# Side-chain preferences of an antibody Fv modelled against dodecin

An arginine on a loop of the flavin-binding protein dodecin marked the site examined here, flanked by the end of a helix and a patch of β-strands. Every structure and binding outcome below was predicted by computation, and none was measured.

Target sequence: MSDHVYKIVELVGSSATSIEDAIQSAIKRAGQTLRNLQWFEVVQTRGHVEDGEVKHYQVVLKAGFTLEGETP

Starting Fv: VH: QITLKESGPTLVKPTQTLTLTCTVSGFSLTSYYVNWIRQPPGKALEWLGVIESNGEKYYNAAFMSRLTITKDNSKNQVVLTMNNMDPVDTATYYCAREAETDTSRPFAYWGQGTLVTVSS VL: DIQMTQSPSSLSASVGDRVTITCKASQDIYEFLAWYQQKPGKAPKLLIYDATKRATGVPDRFSGSGYGTDFTFTISSLQPEDIATYFCQQLLNHPLTFGQGTKLEIK

Predicted complex (target, then binder):
Amino acid sequence: MSDHVYKIVELVGSSATSIEDAIQSAIKRAGQTLRNLQWFEVVQTRGHVEDGEVKHYQVVLKAGFTLEGETP
Amino acid sequence: QITLKESGPTLVKPTQTLTLTCTVSGFSLTSYYVNWIRQPPGKALEWLGVIESNGEKYYNAAFMSRLTITKDNSKNQVVLTMNNMDPVDTATYYCAREAETDTSRPFAYWGQGTLVTVSS
Amino acid sequence: DIQMTQSPSSLSASVGDRVTITCKASQDIYEFLAWYQQKPGKAPKLLIYDATKRATGVPDRFSGSGYGTDFTFTISSLQPEDIATYFCQQLLNHPLTFGQGTKLEIK
């Protein structure tokens, strides 16, 4: 019995706007090409600062995929 | 049997619009994605874009200003339209269907390709 | 865009030789890489997907390895029918991108 086996892929998203947009962008882009993405976990959040302002956000995500598909 | 076949003109003059049709058999366009890829003679393959089963489209940014992909699910046809053709667009044009593996979508099924020459 | 760089651009080998082709991605693509065979005048044929998995009907002499940015395609014992151009493709991001190809010839 294969109990709760997921493939984990680390994705990095970035955004000049917000942390939420950085997450959404990474997940949306992965979903355009990859299959069976089920969940994500934020591992790190960083920001680049210039002149006292946040210029962009970066997030590192673990993305979990179920292992279901055809063999070509 | 899954098949894809490209059809359309093989000679186009500069500035003209290219229209190619991919006719598919053995699968439904409501269930699978179709991609367009081209290969200039002796050069690398270039991905042009994809039309998804639900009709959403994604284009290579290098071509998106002059590229349109459409489909007619009932006719099993996917259509590539590329405006303002130039001699550098001379290439063999392919349509391809993805396989749906556990996590990815490699191109498992290809049409035979059609050479399109752009010249005066 | 993710750039895929293959080497060598061409190579010549004898029947029975072990042939190795490499592919380097400009950024991490994890295992999401395919290898294709293209014979002259023909459409590409999928040989390997997800870096290491053989497509149905692909002979055991064809294999792939790698993870991240550096990938290797191997023909363990070259056969006459293996004359073709081989190329990799990343499966991770739009635009999907291909290596420039490796032309394989028999001595």

Binder residues are prefixed VH or VL and numbered sequentially along each chain, not by an antibody scheme; unprefixed residues are the target's. Initially, CDR-H3 lay against that arginine, R35, while CDR-L1 covered strand residues K7, V9 and E10, and CDR-L3 met the helix around Q32 and T33. Each variant was made from the best design so far, called the parent sequence.

## 1. VH R105Q

Per the model, VH R105Q probably impaired recognition of the target severely. This CDR-H3 arginine had rested against T33 and R35. Glutamine removed a like charge near R35, yet no reliable pose emerged, suggesting that arginine's long side chain contributed more than the repulsion cost.

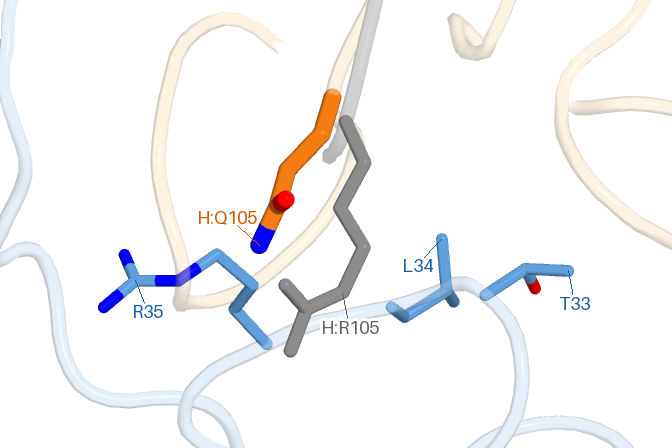
VH R105Q laid onto the parent pose near T33, L34 and R35, with the old side chain gray, the new one orange and target residues blue. These views use one predicted model apiece and draw its polar contacts as dashes; the text goes by what most predictions agree on, which may be fewer bonds.

## 2. VH E52D and VH R105Q

The variant combining VH E52D and VH R105Q was a weaker predicted binder than the parent sequence. VH E52, in CDR-H2, had only grazed Q32. The complex was again uncertain, so contacts could not explain why the loss was milder than with VH R105Q alone.

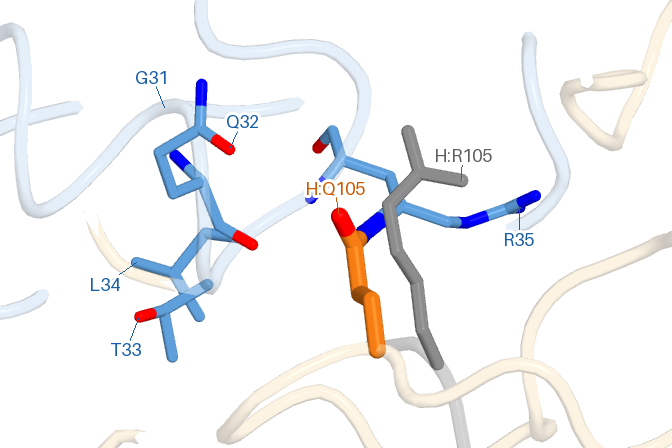
VH R105Q beside target residues G31 to R35.

## 3. VH E100A and VL Y30W

Once VH E100A and VL Y30W were made, the Fv was expected to grip dodecin more loosely. VH E100 had brushed R35, whereas VL Y30 had lain on V9 and E10 and hydrogen-bonded to the E10 backbone. Tryptophan is larger and lacks tyrosine's hydroxyl, but no dependable pose emerged and neither mutation was isolated.

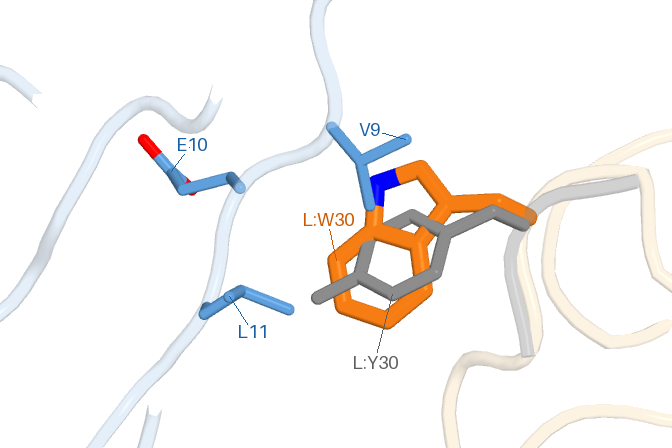
VL Y30W with target V9, E10 and L11.

## 4. VH R105W and VL Y49G

Scoring VH R105W with VL Y49G suggested poorer predicted binding, and the pose was unresolved. A rigid ring replaced the flexible arginine beside T33 and R35. Framework residue VL Y49 had no persistent target contact, though its ring may have supported neighbouring loops.

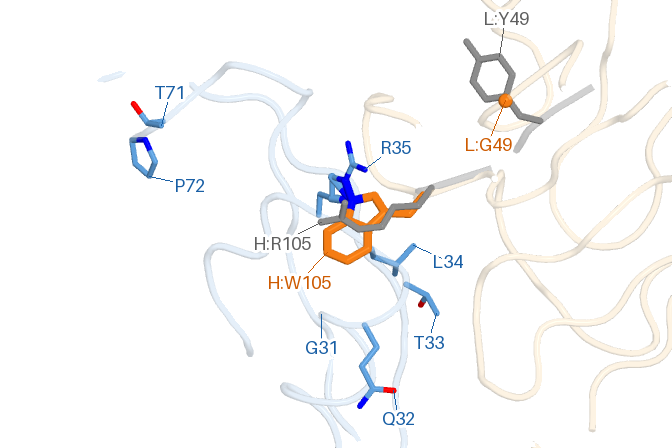
VH R105W and VL Y49G with target G31 to R35, T71 and P72.

## 5. VH A99V

With VH A99V, computed affinity fell far below that of the parent sequence. This CDR-H3 alanine had made no lasting target contact, and the variant could not be placed reliably. Contacts offered no explanation, although a branched side chain might have distorted the loop.

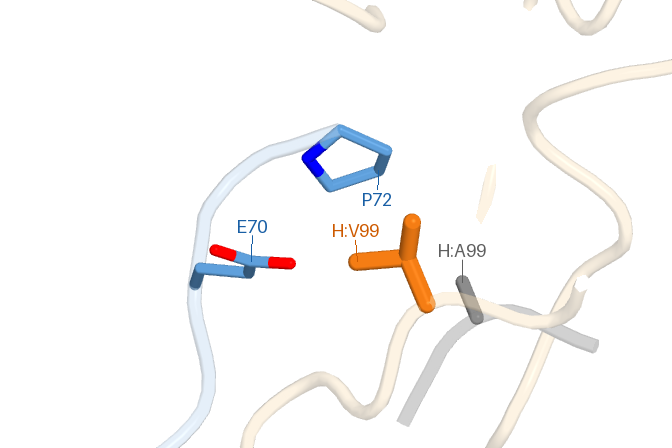
VH A99V with target E70 and P72.

## 6. VH D102G, VL L91A, VL L92F and VL H94F

Taken together, VH D102G, VL L91A, VL L92F and VL H94F appeared to disfavor modelled binding strongly, leaving no credible pose. VH D102 had contacted N36 and E68. In CDR-L3, VL L91 had skimmed T33 and L34, VL L92 had engaged both, and VL H94 had hydrogen-bonded to R29 and Q32. Phenylalanine cannot reproduce histidine's side-chain bond to Q32, one of several possible causes.

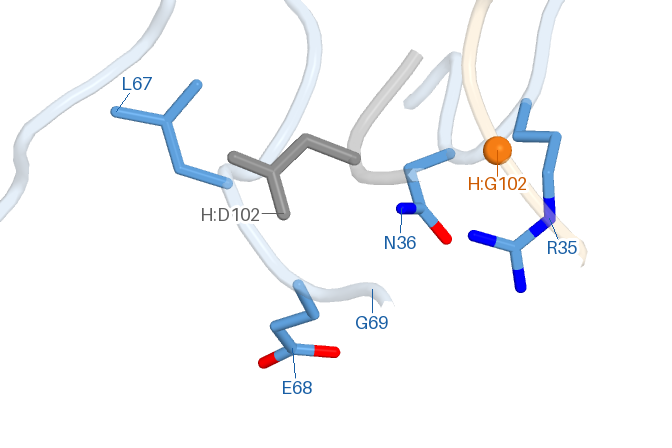
VH D102G laid onto the parent pose near target R35, N36, L67 and E68.

## 7. VL N93Y

According to the model, VL N93Y probably impaired recognition. The CDR-L3 asparagine had made only glancing contact with T33. No trustworthy pose was obtained, so a poor fit of the bulky ring beside the helix remained conjecture.

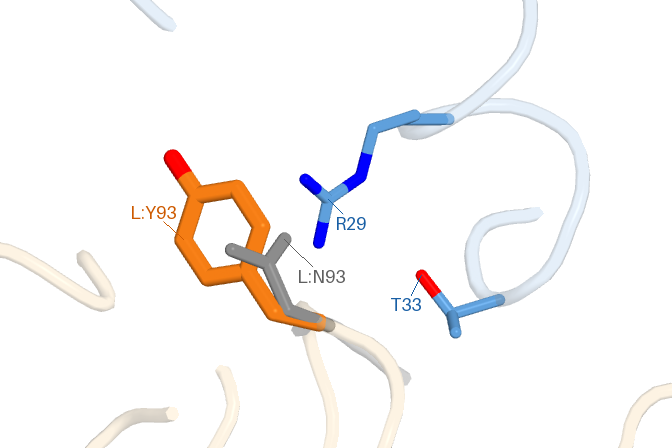
VL N93Y laid onto the parent pose near target R29 and T33.

## 8. VH T101K and VH R105Y

The variant carrying VH T101K and VH R105Y was a much weaker predicted binder, with no settled pose. VH T101 had bonded to R35 through its backbone. Lysine added positive charge near that arginine while tyrosine replaced the side chain resting on it, and either could have been responsible.

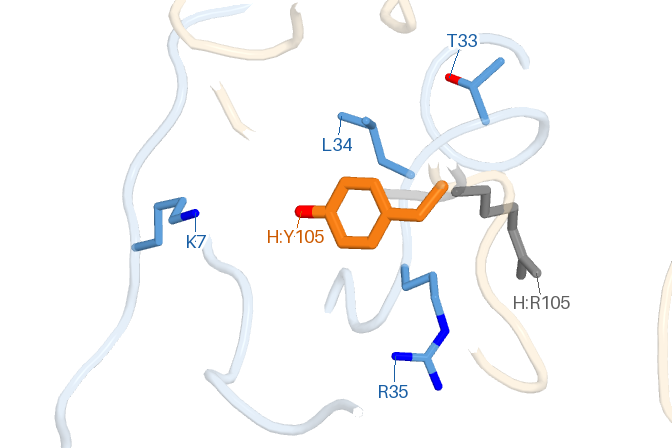
VH R105Y laid onto the parent pose near target K7, T33, L34 and R35.

## 9. VH T103P, VL F32H, VL T56M and VL L96G

After VH T103P, VL F32H, VL T56M and VL L96G, the Fv was expected to grip far more loosely. VH T103 had paired with the R35 backbone and touched F65, and VL F32 had covered V9 and L34. VL L96 had scarcely reached T33, and VL T56 lacked stable contact. The new pose was indeterminate, but proline's missing amide hydrogen and histidine's polarity were plausible liabilities.

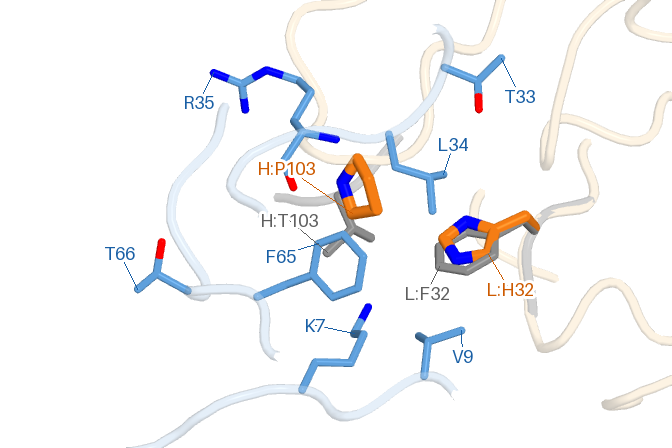
VH T103P and VL F32H laid onto the parent pose near target V9, L34, R35 and F65.

## 10. VL N93D

Scoring VL N93D suggested better predicted binding. Where asparagine had merely brushed T33, the similarly sized aspartate formed a salt bridge with helix residue R29, the likely source of the gain. Elsewhere, VH A99 reached E70 and VL Y30 reached L11, while VL E31 lost its packing against K7 and VL H94 its hydrogen bond to Q32. This variant became the parent sequence.

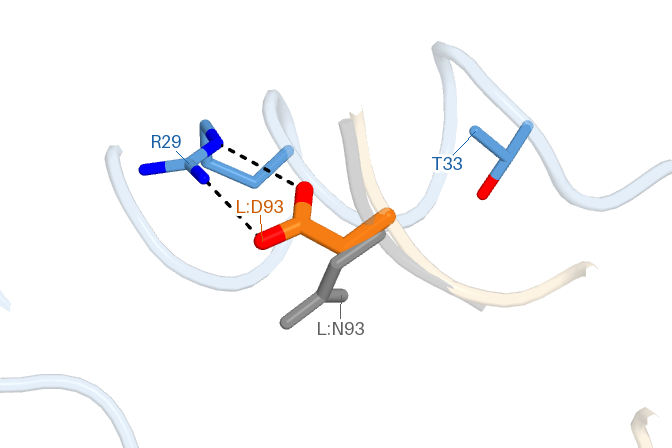
VL N93D with target R29 and T33.

## 11. VH D102G and VL L92F

With VH D102G and VL L92F, computed affinity rose above that of the parent sequence. VH D102 had by then formed a salt bridge with K7 and contacted N36, L67 and E68; glycine exchanged these for a backbone hydrogen bond to R35. VL F92 kept leucine's contacts with T33 and L34 and extended onto hydrophobic V9.

The pose shifted: the VH A99 and VH S104 backbones also bonded to R35, and VH contacts with E70 and P72 disappeared. Glycine's flexibility, phenylalanine's larger surface or both may have helped. Both were carried forward, although they had also featured in variant 6, with other mutations and without VL D93.

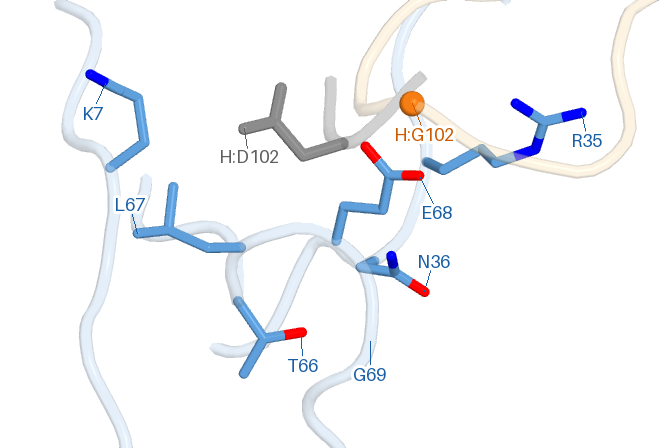
VH D102G with target K7, R35, N36, L67 and E68.

## 12. VL F92H and VL D93E

As a pair, VL F92H and VL D93E appeared to disfavor modelled binding. Histidine retained the backbone bond to T33 but lost the packing against V9 and L34. Glutamate lost the R29 salt bridge despite its charge, implying that length mattered too. The VL H94 backbone also released R29.

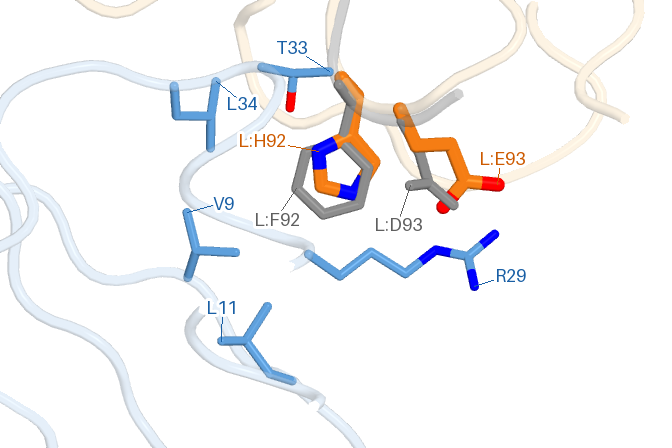
VL F92H and VL D93E with target V9, R29, T33 and L34.

## 13. VL Y30R and VL F92L

Per the model, VL Y30R with VL F92L probably impaired recognition. Arginine stayed on V9 but bonded to the backbone of I8 instead of E10. Leucine no longer covered V9 or L34, and the VH T101 bond to R35 and VL H94 contacts with R29 and Q32 lapsed. Reduced hydrophobic cover, as in variant 12, was a plausible cause.

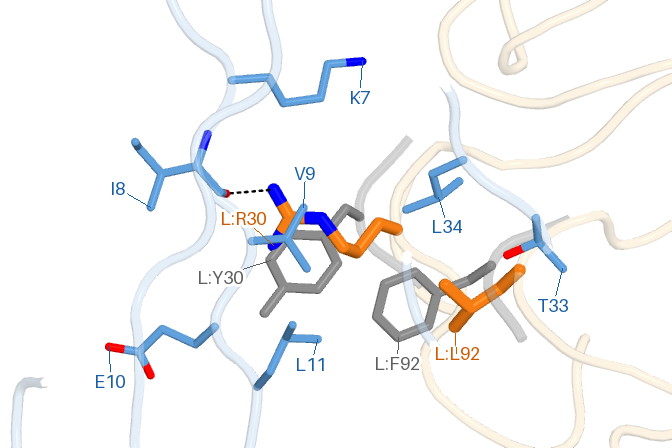
VL Y30R and VL F92L with target I8, V9, E10, T33 and L34.

## 14. VH E52L

The VH E52L variant was predicted to bind about as effectively as the parent sequence and was not retained. A marginal contact with Q32 vanished, while VH Y58 gained a hydrogen bond to that glutamine. The acidic side chain thus seemed dispensable.

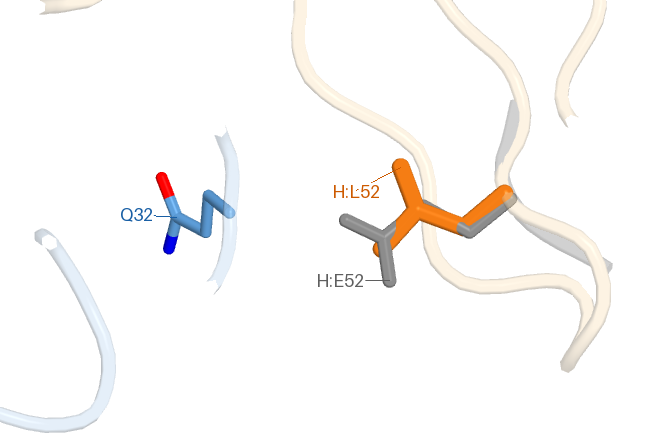
VH E52L with target Q32.

## 15. VL K53S

Once VL K53S was made, the Fv was expected to grip about as tightly as before. This CDR-L2 position lost its salt bridge with E68, while VL F32 gained packing against K7 and VL H94 lost packing against Q32. The bridge apparently offered little net benefit. The parent sequence was kept.

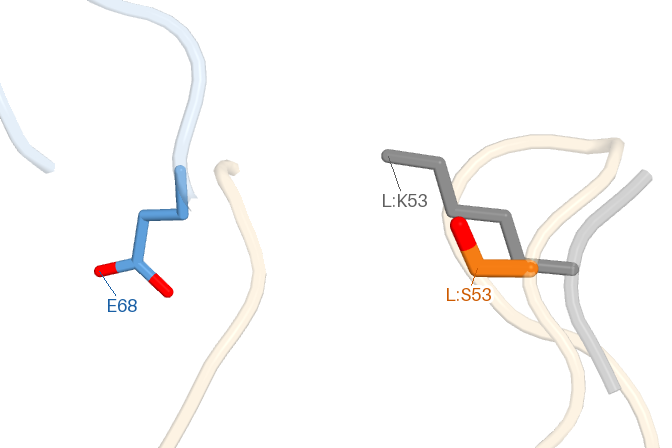
VL K53S with target E68.

## 16. VL L91F

Scoring VL L91F suggested far poorer predicted binding. Leucine had touched T33 and L34 only lightly, and the variant had no convincing pose. Contacts did not explain the loss, though the larger ring may have crowded adjacent binder loops.

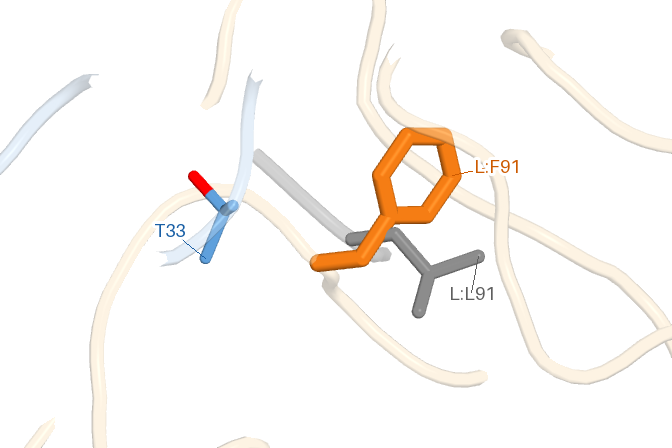
VL L91F with target T33.

## 17. VH E52F, VH S53Y, VL E31D and VL K53S

With VH E52F, VH S53Y, VL E31D and VL K53S, computed affinity rose relative to the parent sequence. VH F52 rested against Q32, which glutamate had only grazed, whereas VH position 53 remained without stable contact. VL D31 preserved the packing and salt bridge with K7, and VL S53 again gave up E68.

Elsewhere, VH Y58 bonded to Q32, VL F32 met K7, and VL H94 released R29. Because VL K53S alone had been neutral, the gain probably involved the other mutations, perhaps through aromatic packing at Q32. All four were carried forward.

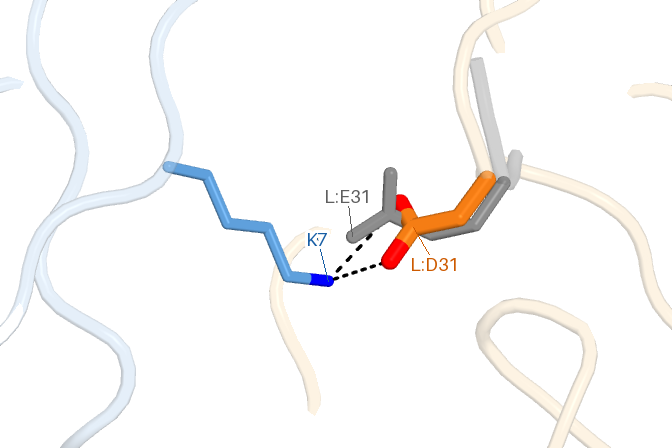
VL E31D with target K7.

## 18. VH Y33R, VH Y58P, VH T103V and VH R105E

Taken together, VH Y33R, VH Y58P, VH T103V and VH R105E appeared to disfavor modelled binding strongly. VH R33, in CDR-H1, turned a faint contact into a bond with the Q32 backbone, but VH P58 lost tyrosine's packing and hydrogen bond there. VH V103 added packing against L34 but lacked the hydroxyl that had bonded to K7. VH E105 lost arginine's bonds to the G31 and T33 backbones and formed no salt bridge with R35. The lost hydrogen bonds may have outweighed any relief of charge repulsion.

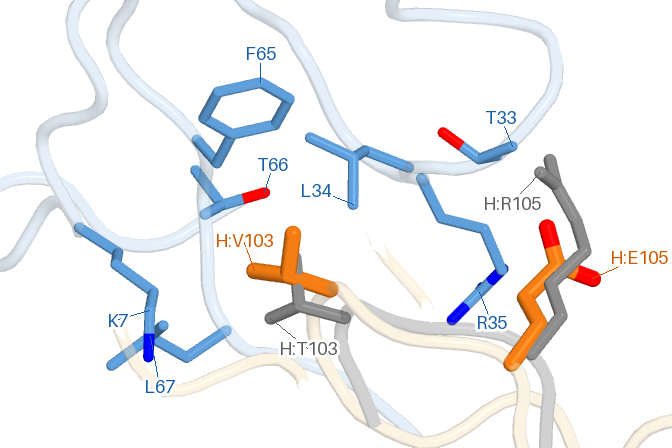
VH T103V and VH R105E with target K7, T33, L34, R35 and F65.

## Best design and the target's preferences

Variant 17 was the best overall, carrying VH E52F, VH S53Y, VH D102G, VL E31D, VL K53S, VL L92F and VL N93D. It was predicted to bind far better than the starting Fv, with moderate confidence in its interface.

Final Fv: VH: QITLKESGPTLVKPTQTLTLTCTVSGFSLTSYYVNWIRQPPGKALEWLGVIFYNGEKYYNAAFMSRLTITKDNSKNQVVLTMNNMDPVDTATYYCAREAETGTSRPFAYWGQGTLVTVSS VL: DIQMTQSPSSLSASVGDRVTITCKASQDIYDFLAWYQQKPGKAPKLLIYDATSRATGVPDRFSGSGYGTDFTFTISSLQPEDIATYFCQQLFDHPLTFGQGTKLEIK

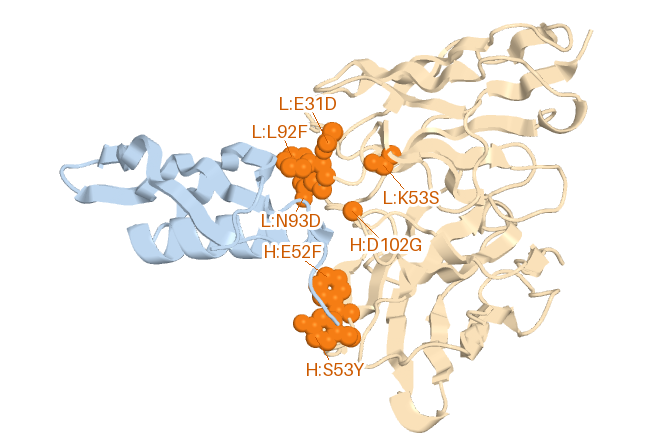
The final complex, with the target pale blue, the binder pale orange and side chains that differ from the start as orange spheres.

The predictions favored a CDR-H3 that held R35 through the backbones of VH A99, VH T101, VH G102, VH T103 and VH S104. Small side chains at VH 99 and VH 102, threonine toward K7 and F65, and VH R105 reaching the backbone at the helix end suited this arrangement.

On the strand side, they favored aromatic VL Y30, VL F32 and VL F92 over the V9 and L34 patch, with acidic VL D31 and VL D50 at K7. Along the helix, VH F52, VH Y58 and VL H94 surrounded Q32, and VH E56 paired with K28. The short acid VL D93, facing R29, was the only gain traced to a single mutation.

The predictions argued against added bulk at VH A99, VL L91 or VL 93, even where target contact had been minimal. They also disfavored every variant that replaced VH R105, despite the like charge beside it.